# Nanobody design against a VOC family protein

The target was a VOC family protein from Alteromonadaceae.

Target sequence: MFVNARHTGIVVNNIENSVDFYQRLGFVIENQDIEIGTFIDQVTGYKNAKLEWVKLRLGDGFLLELLKYHSHPADIVEGNAPANKQGCSHIAFSVLDSQLACDLILALGGSLVNQPALAPNGKVKVAYCYDPEGVLLEIVEEIK

Starting nanobody, numbered sequentially along the chain: EVQLVESGGGLVQAGGSLRLSCVASGITISDDVLAWYRQPPGNERDWVATILKDRTYYADSVKGRFTVSRDNAKNTLYLQMNSLEPEDTATYYCWDAEELIWGQGTLVTVSS

Predicted structure:
């Protein structure tokens, strides 16, 4: 019996830089740890795993988890994840000002696909963008 | 030591004006992303305004009434608040996104 979605995890190469980026977007570190031992080996399916994680909360809602595998480093992915990549596509944020959100992401070392666009029904502005490691983000401003 | 200190809060009648100041020490804020937030009594902290380089951004509730500005010579961020309403009553905080620091806040009370 599933109860609710708990958090979204992303694997990163430079966890210090990723934490800094999301904090400057308004996330607050809730918990962090480096795990070693039989528990994390069982959970991940790796032997002798050393996994660093940082849980970041935005407002009172969304929980983002950043993960770095020190013992089993992920393959380095160059460039930005294409929007049509199969699997988990992106993380979406509700924002109060879509132009500010995009300008801030650019100033902090991210990039944009395009500037915010107004939906045909006039109810939202939407943009795709990337964090510094090329993770696809979606910015949604509800027009009131 | 890096520090942001707000001042200029107080009691004002509805329709009145106040100018808040946020003085930075230990850093130069000339190129930083700076913001004002406010926390109404018993509520969460709400975004008010941001200055990024030469651009300014405002929450819908304050557009046309509030103006954010920066004086680099005085290392100071300002919030000019006009046409104040009782709903503007809050503790106002400045935020430096580059340094990840908050000020201690200044209380604004708007009486009807």
């Amino acid at each position: 019996m599933f109860v609710n979605a708990r958090h979204t995890g992303i694997v990163v190469n430079n966890i210090e830089n990723s934490v800094d980026f999301y904090q400057r977007l308004g996330f607050v570190i809730e918990n962090q740890d480096i795990e070693i031992g039989t528990f994390i080996d069982q959970v991940t399916g790796y032997k002798n795993a050393k996994l660093e994680w940082v849980k970041l909360r935005l407002g009172d809602g969304f929980l983002l988890e950043l993960l770095k595998y020190h013992s089993h480093p992920a393959d380095i992915v160059e460039g930005n994840a294409p929007a049509n990549k199969q699997g988990c596509s992106h993380i979406a944020f509700s924002v109060l000002d879509s132009q500010l959100a995009c300008d801030l992401i650019l100033a902090l070392g991210g990039s944009l696909v395009n500037q915010p666009a107004l939906a045909p029904n006039g109810k939202v502005k939407v943009a795709y963008c990337y964090d510094p490691e090329g993770v696809l983000l979606e910015i949604v401003e509800e027009i009131k | 030591e890096v520090q942001l200190v707000e001042s200029g809060g107080g009691l004002v009648q509805a329709g009145g004006s106040l100018r808040l100041s946020c003085v930075a020490s230990g850093i130069t804020i000339s190129d930083d992303v700076l913001a004002w937030y406010r926390q109404p009594p018993g509520n969460e902290r709400d975004w008010v305004a941001t200055i990024l380089k030469d651009r300014t951004y405002y929450a819908d509730s304050v557009k046309g009434r509030f103006t954010v500005s920066r004086d680099n010579a005085k290392n100071t961020l300002y919030l000019q608040m006009n046409s104040l309403e009782p709903e503007d009553t809050a503790t106002y905080y400045c935020w430096d996104a580059e340094e990840l620091i908050w000020g201690q806040g200044t209380l604004v009370t708007v009486s009807s």

All structures and outcomes here were computed, so every effect on binding is a prediction that no experiment has checked.

## CDR2 and CDR1 along the target's Gln99–Leu108 helix

The first variant had histidine in place of Tyr57 in the binder's CDR2, and the modelled interface deteriorated. Tyr57 had lain against the target's Gln99, Leu100 and Asp103 and formed a hydrogen bond to Asp103. With histidine, the binder could not be placed reliably, so there were no new contacts to compare. The smaller, more polar ring may have covered this part of the helix less well. The starting design was kept.

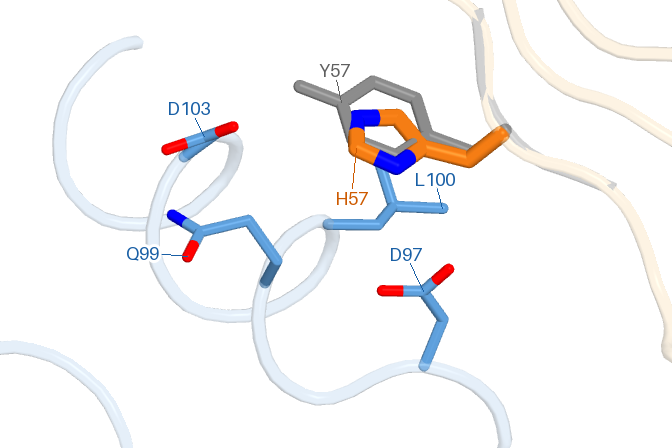
Histidine (orange) in place of binder Tyr57 (gray), with the variant laid onto the earlier design's pose and target Asp97, Gln99, Leu100 and Asp103 in blue. The close-ups each come from a single predicted structure, whose polar contacts are dashed; some don't hold up in repeat predictions, and the text doesn't count them.

With isoleucine in place of Val33 in CDR1, the modelled interface improved. Valine had touched the target's Leu104, whereas isoleucine kept that contact and also reached Leu108, a helical turn further on. Isoleucine is branched like valine but has an extra carbon, which probably let it cover more of this hydrophobic patch. This variant became the best design so far.

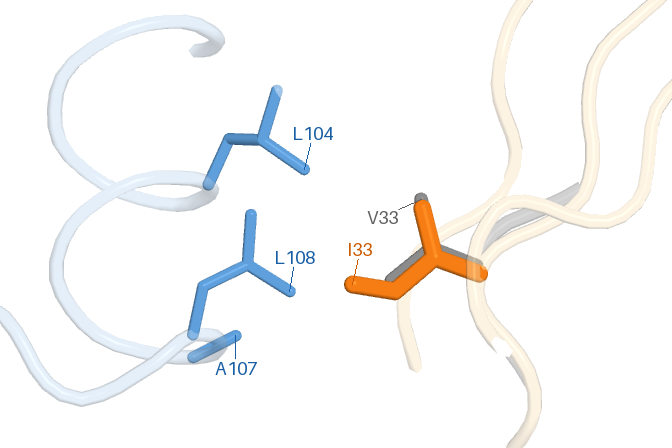
Isoleucine in place of binder Val33, beside target Leu104, Ala107 and Leu108.

## CDR3 at the target's Gln23 and Arg24

Tyrosine in place of the binder's Leu100, in CDR3, made the modelled interface deteriorate sharply. The leucine had rested against the target's Gln23 and Arg24, on a separate helix, and the tyrosine variant had no dependable binding pose. Leucine can pack against the carbon portions of such polar side chains, and a longer, rigid aromatic group may not have fitted the same space. The replacement was dropped.

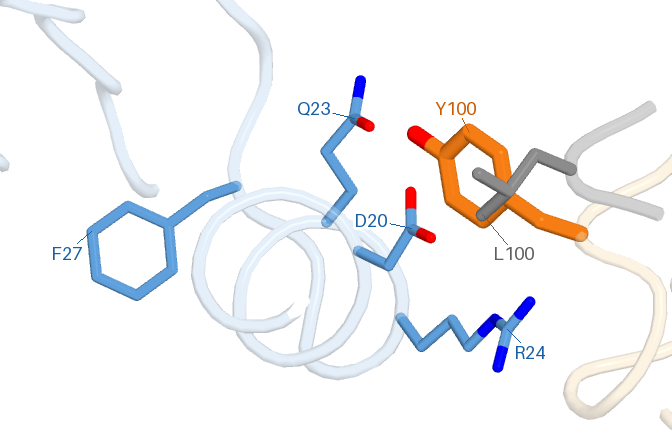
Tyrosine in place of binder Leu100, with target Asp20, Gln23, Arg24 and Phe27.

Aspartate in place of Glu98, also in CDR3, left the modelled interface about the same. Glutamate had made both a backbone hydrogen bond and a salt bridge with the target's Arg24. The shorter aspartate kept the backbone bond but lost the salt bridge, which suggested that the charge pair contributed little overall, as is common when water competes for the charged groups. The best design so far retained Glu98.

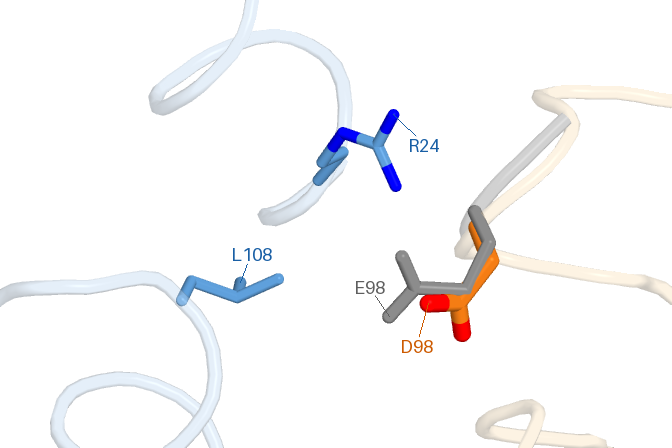
Aspartate in place of binder Glu98, near target Arg24 and Leu108.

## CDR2 beside the target's Asp103

Histidine in place of the binder's Tyr57 was tried again, now alongside Ile33, and the modelled interface deteriorated markedly. In the best design so far, the tyrosine packed against the target's Gln99 and Leu100 and hydrogen-bonded to Asp103. The histidine variant again gave no trustworthy pose, so the gain in CDR1 apparently had not made the tyrosine dispensable. Tyr57 stayed.

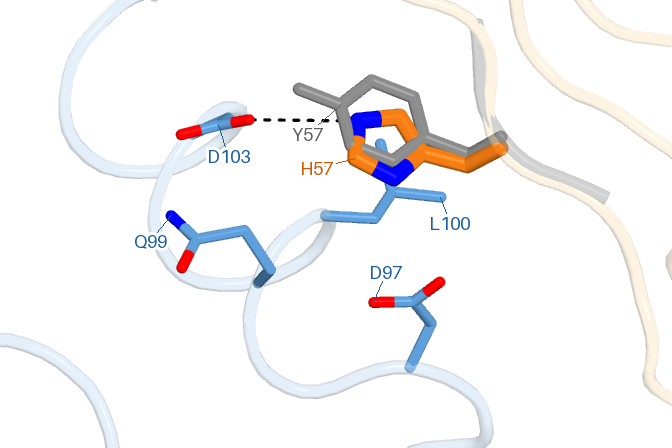
Histidine in place of binder Tyr57, with target Asp97, Gln99, Leu100 and Asp103.

The next variant carried lysine in place of the binder's Tyr57, and its modelled interface deteriorated greatly. Where tyrosine had engaged the target's Gln99, Leu100 and Asp103, lysine left the binder's position uncertain. Lysine can in principle pair with an aspartate, but its flexible chain offers no flat surface, and the loss of the ring's packing may have outweighed any charge attraction. It was not carried forward.

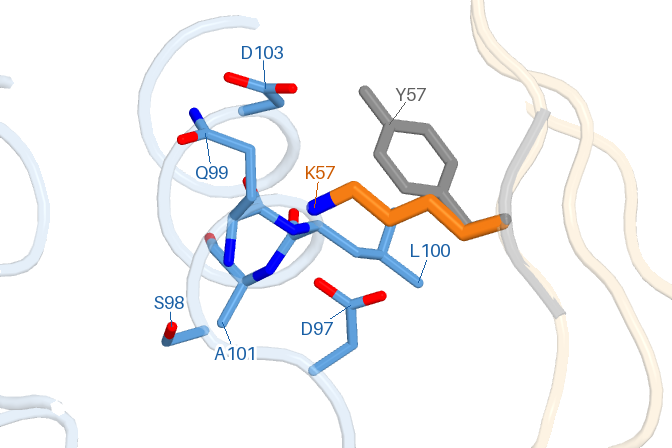
Lysine in place of binder Tyr57, overlaid on the earlier design's pose, with target residues Asp97 through Ala101 and Asp103.

## The Trp95–Glu98 stretch of CDR3

With histidine in place of the binder's Trp95, the modelled interface was essentially unchanged. Tryptophan had only grazed the target's Gln23, and histidine made no consistent contact with the target. The salt bridge between binder Glu98 and target Arg24 also disappeared, a further sign that it mattered little. Position 95 seemed to lie at the edge of the interface, and the tryptophan was retained.

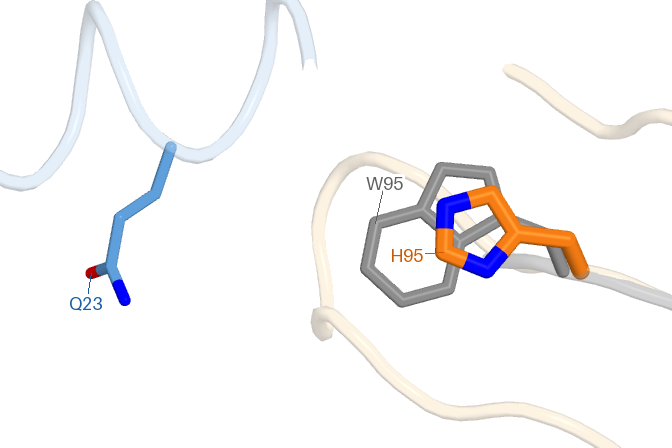
Histidine in place of binder Trp95, near target Gln23.

Isoleucine in place of the binder's Glu98 improved the modelled interface. The backbone hydrogen bond to the target's Arg24 survived, the salt bridge was lost, and no new contact appeared, so the contacts alone did not explain the gain. One possibility is that a nonpolar side chain was easier to draw out of water at this site than either glutamate or aspartate. Ile98 joined Ile33 in the best design so far.

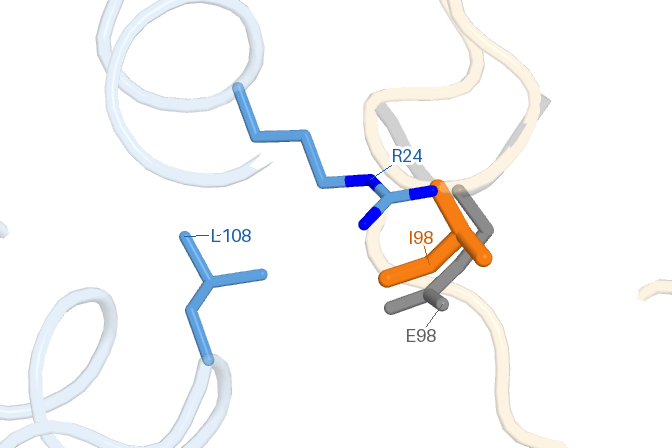
Isoleucine in place of binder Glu98, with target Arg24 and Leu108.

## The binder's loops around target Asp103 and Arg24

When aspartate was put in place of Tyr57 in CDR2, the modelled interface deteriorated severely. The tyrosine had covered the target's Gln99, Leu100 and Asp103 and hydrogen-bonded to the last of these, while the variant had no well-defined pose. Aspartate removed the large ring and would also have brought a negative charge close to Asp103, and either effect could have contributed. The variant was set aside.

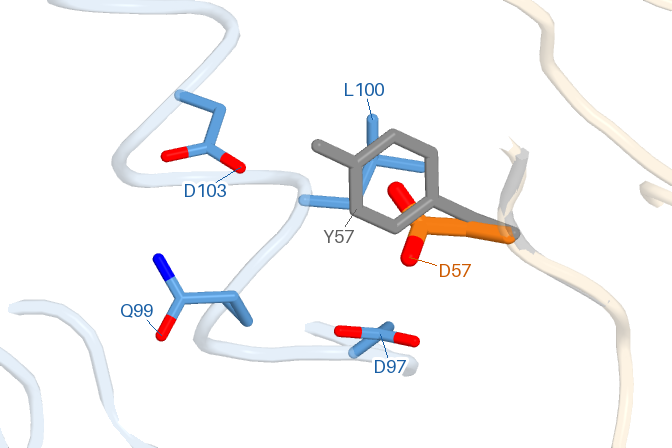
Aspartate in place of binder Tyr57, superimposed on the earlier design's pose beside target Asp97, Gln99, Leu100 and Asp103.

Valine in place of Ala97 in CDR3 brought an improvement in the modelled interface. Alanine had formed a backbone hydrogen bond with the target's Arg24, and valine packed against that residue instead. Elsewhere, binder Ile33 lost its contact with target Leu108. The extra nonpolar surface against the arginine appeared to be worth more than what was given up, and Val97 was carried forward with Ile33 and Ile98.

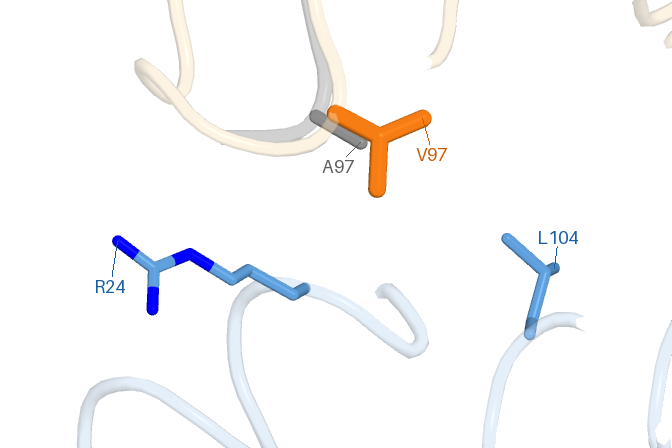
Valine in place of binder Ala97, with target Arg24 and Leu104.

Glycine then went in place of the binder's new Val97, and the modelled interface deteriorated steeply. Valine's packing against the target's Arg24 dwindled to a marginal touch. Glycine has no side chain to bury and may also have loosened the loop. Taken with the alanine comparison, this suggested that position 97 benefited from enough bulk to lie against the arginine. Valine was kept.

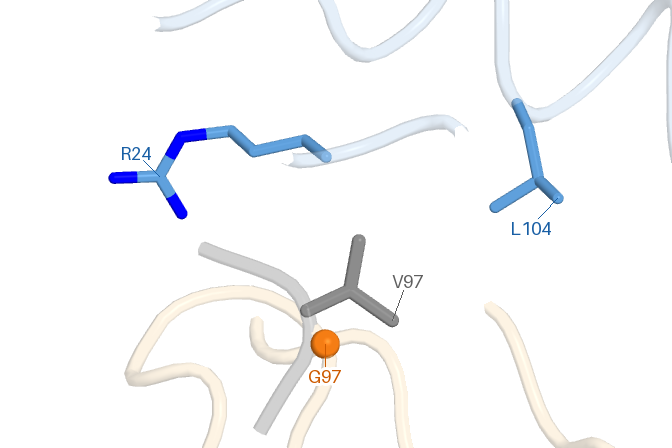
Glycine in place of binder Val97, near target Arg24 and Leu104.

Glutamine in place of Leu52 in CDR2 caused a large deterioration in the modelled interface. Leucine had sat against the target's Asp103 and Leu104, and with glutamine no reliable arrangement of the complex emerged. The two side chains are broadly similar in size, so polarity was a plausible cause: an amide pressed against a leucine loses contact with water without gaining a hydrogen-bonding partner. Leu52 remained in the binder.

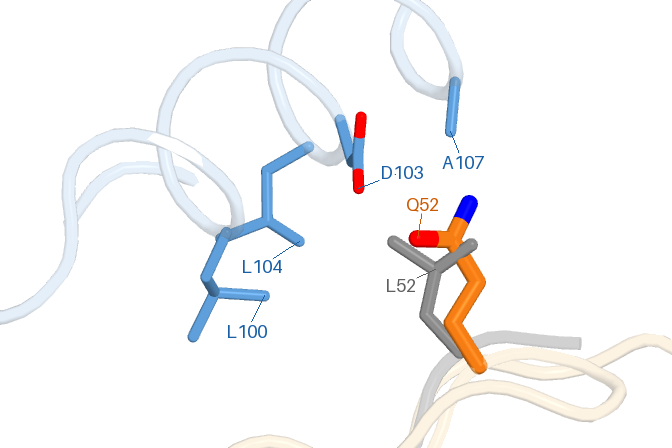
Glutamine in place of binder Leu52, laid onto the earlier design's pose, with target Leu100, Asp103, Leu104 and Ala107.

With arginine in place of the binder's Tyr57, the modelled interface deteriorated sharply. Tyrosine's packing on the target's Gln99, Leu100 and Asp103, along with its hydrogen bond, gave way to a pose too uncertain to interpret. As with lysine, a positive charge did not substitute for the aromatic ring, perhaps partly because the binder's Arg55 already supplied a salt bridge to Asp103. The best design so far did not change.

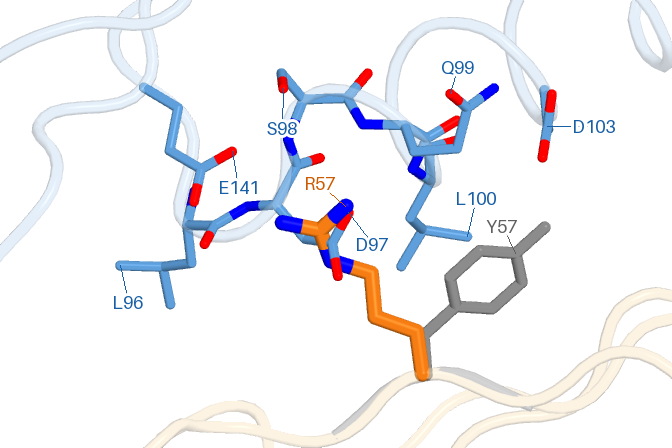
Arginine in place of binder Tyr57, overlaid on the earlier design's pose among target residues including Asp97, Gln99, Leu100, Asp103 and Glu141.

Tryptophan in place of the binder's Leu100 made the modelled interface deteriorate greatly. Like leucine, it lay against the target's Gln23 and Arg24, but the binder's Val97 no longer packed against Arg24. The bulky ring may have disturbed how the neighbouring part of CDR3 sat on the helix. Since tyrosine had also fared poorly, this position seemed to have little room for large aromatic groups, and leucine was retained.

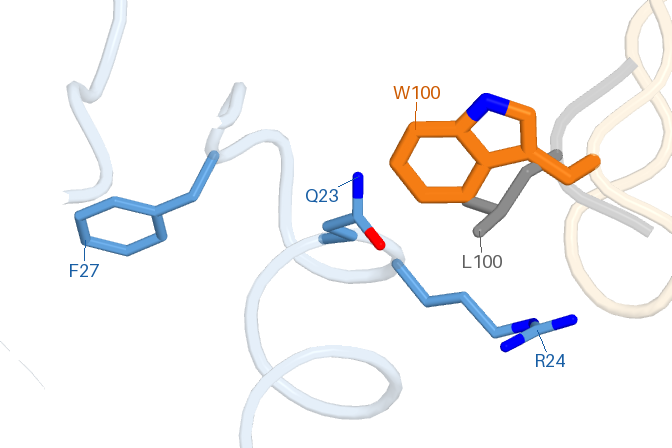
Tryptophan in place of binder Leu100, beside target Gln23, Arg24 and Phe27.

## CDR2 over the target's Leu100

Histidine in place of the binder's Tyr57 was tested in the design carrying Ile33, Val97 and Ile98, and the modelled interface deteriorated markedly. This time the new contacts could be read. Histidine packed against the target's Gln99 and Leu100 and kept the hydrogen bond to Asp103, but lacked tyrosine's packing against that aspartate. The hydrogen bond was therefore apparently not enough without the fuller coverage of the larger side chain. Tyr57 was kept.

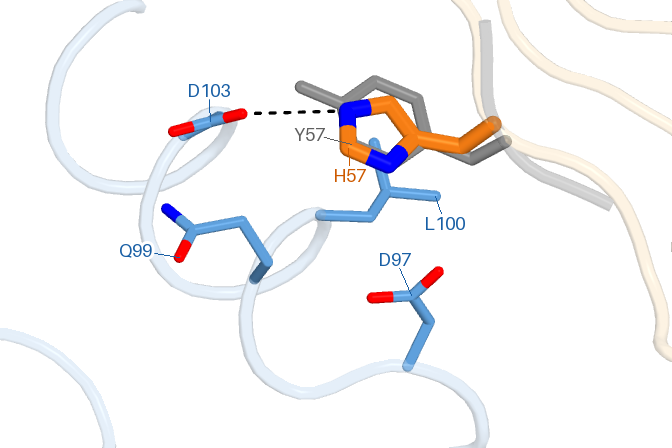
Histidine in place of binder Tyr57, shown against target Asp97, Gln99, Leu100 and Asp103.

For histidine in place of Thr50 in CDR2, the result was a severe deterioration of the modelled interface. Threonine had touched the target's Leu100, and the variant could not be positioned with confidence. The binder's Trp47 and Tyr57 also gathered around that leucine, so a larger polar ring may have crowded a closely packed spot. The replacement was not adopted.

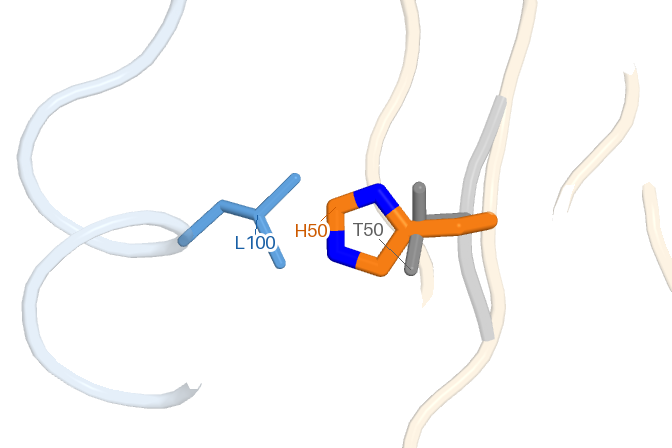
Histidine in place of binder Thr50, superimposed on the earlier design's pose next to target Leu100.

## The interface as a whole

The best design overall had isoleucine in place of Val33, valine in place of Ala97 and isoleucine in place of Glu98. Its modelled interface was greatly improved over that of the starting nanobody and was predicted with confidence.

Final sequence: EVQLVESGGGLVQAGGSLRLSCVASGITISDDILAWYRQPPGNERDWVATILKDRTYYADSVKGRFTVSRDNAKNTLYLQMNSLEPEDTATYYCWDVIELIWGQGTLVTVSS

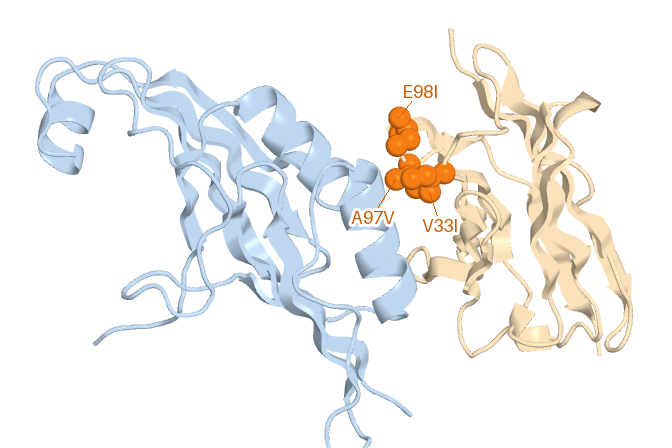
The whole final complex, with the target in pale blue, the binder in pale orange and the side chains that differ from the start as orange spheres.

On the target's Gln99–Leu108 helix, the predictions favored close hydrophobic packing over Leu100 and Leu104, with polar partners for Asp103. The binder's Tyr57 supplied both packing and a hydrogen bond, and it was preferred to histidine, lysine, arginine and aspartate. Nearby, the binder did best with a small threonine at position 50, a nonpolar leucine at 52 and isoleucine at 33. Its framework Trp47 covered target Leu96, Asp97 and Leu100, and its Arg55 formed a salt bridge with Asp103, although neither position was varied.

At the target's Gln23 and Arg24, the predictions favored medium-sized aliphatic side chains in CDR3. In the final design, binder Val97, Ile98 and Leu100 all packed against Arg24, with Ile98 also keeping its backbone hydrogen bond and Leu100 also touching Gln23. A salt bridge to the arginine was dispensable. The binder replacements to avoid, on these predictions, were histidine or charged residues at 57, a larger polar ring at 50, an amide at 52, glycine at 97 and large aromatic side chains at 100.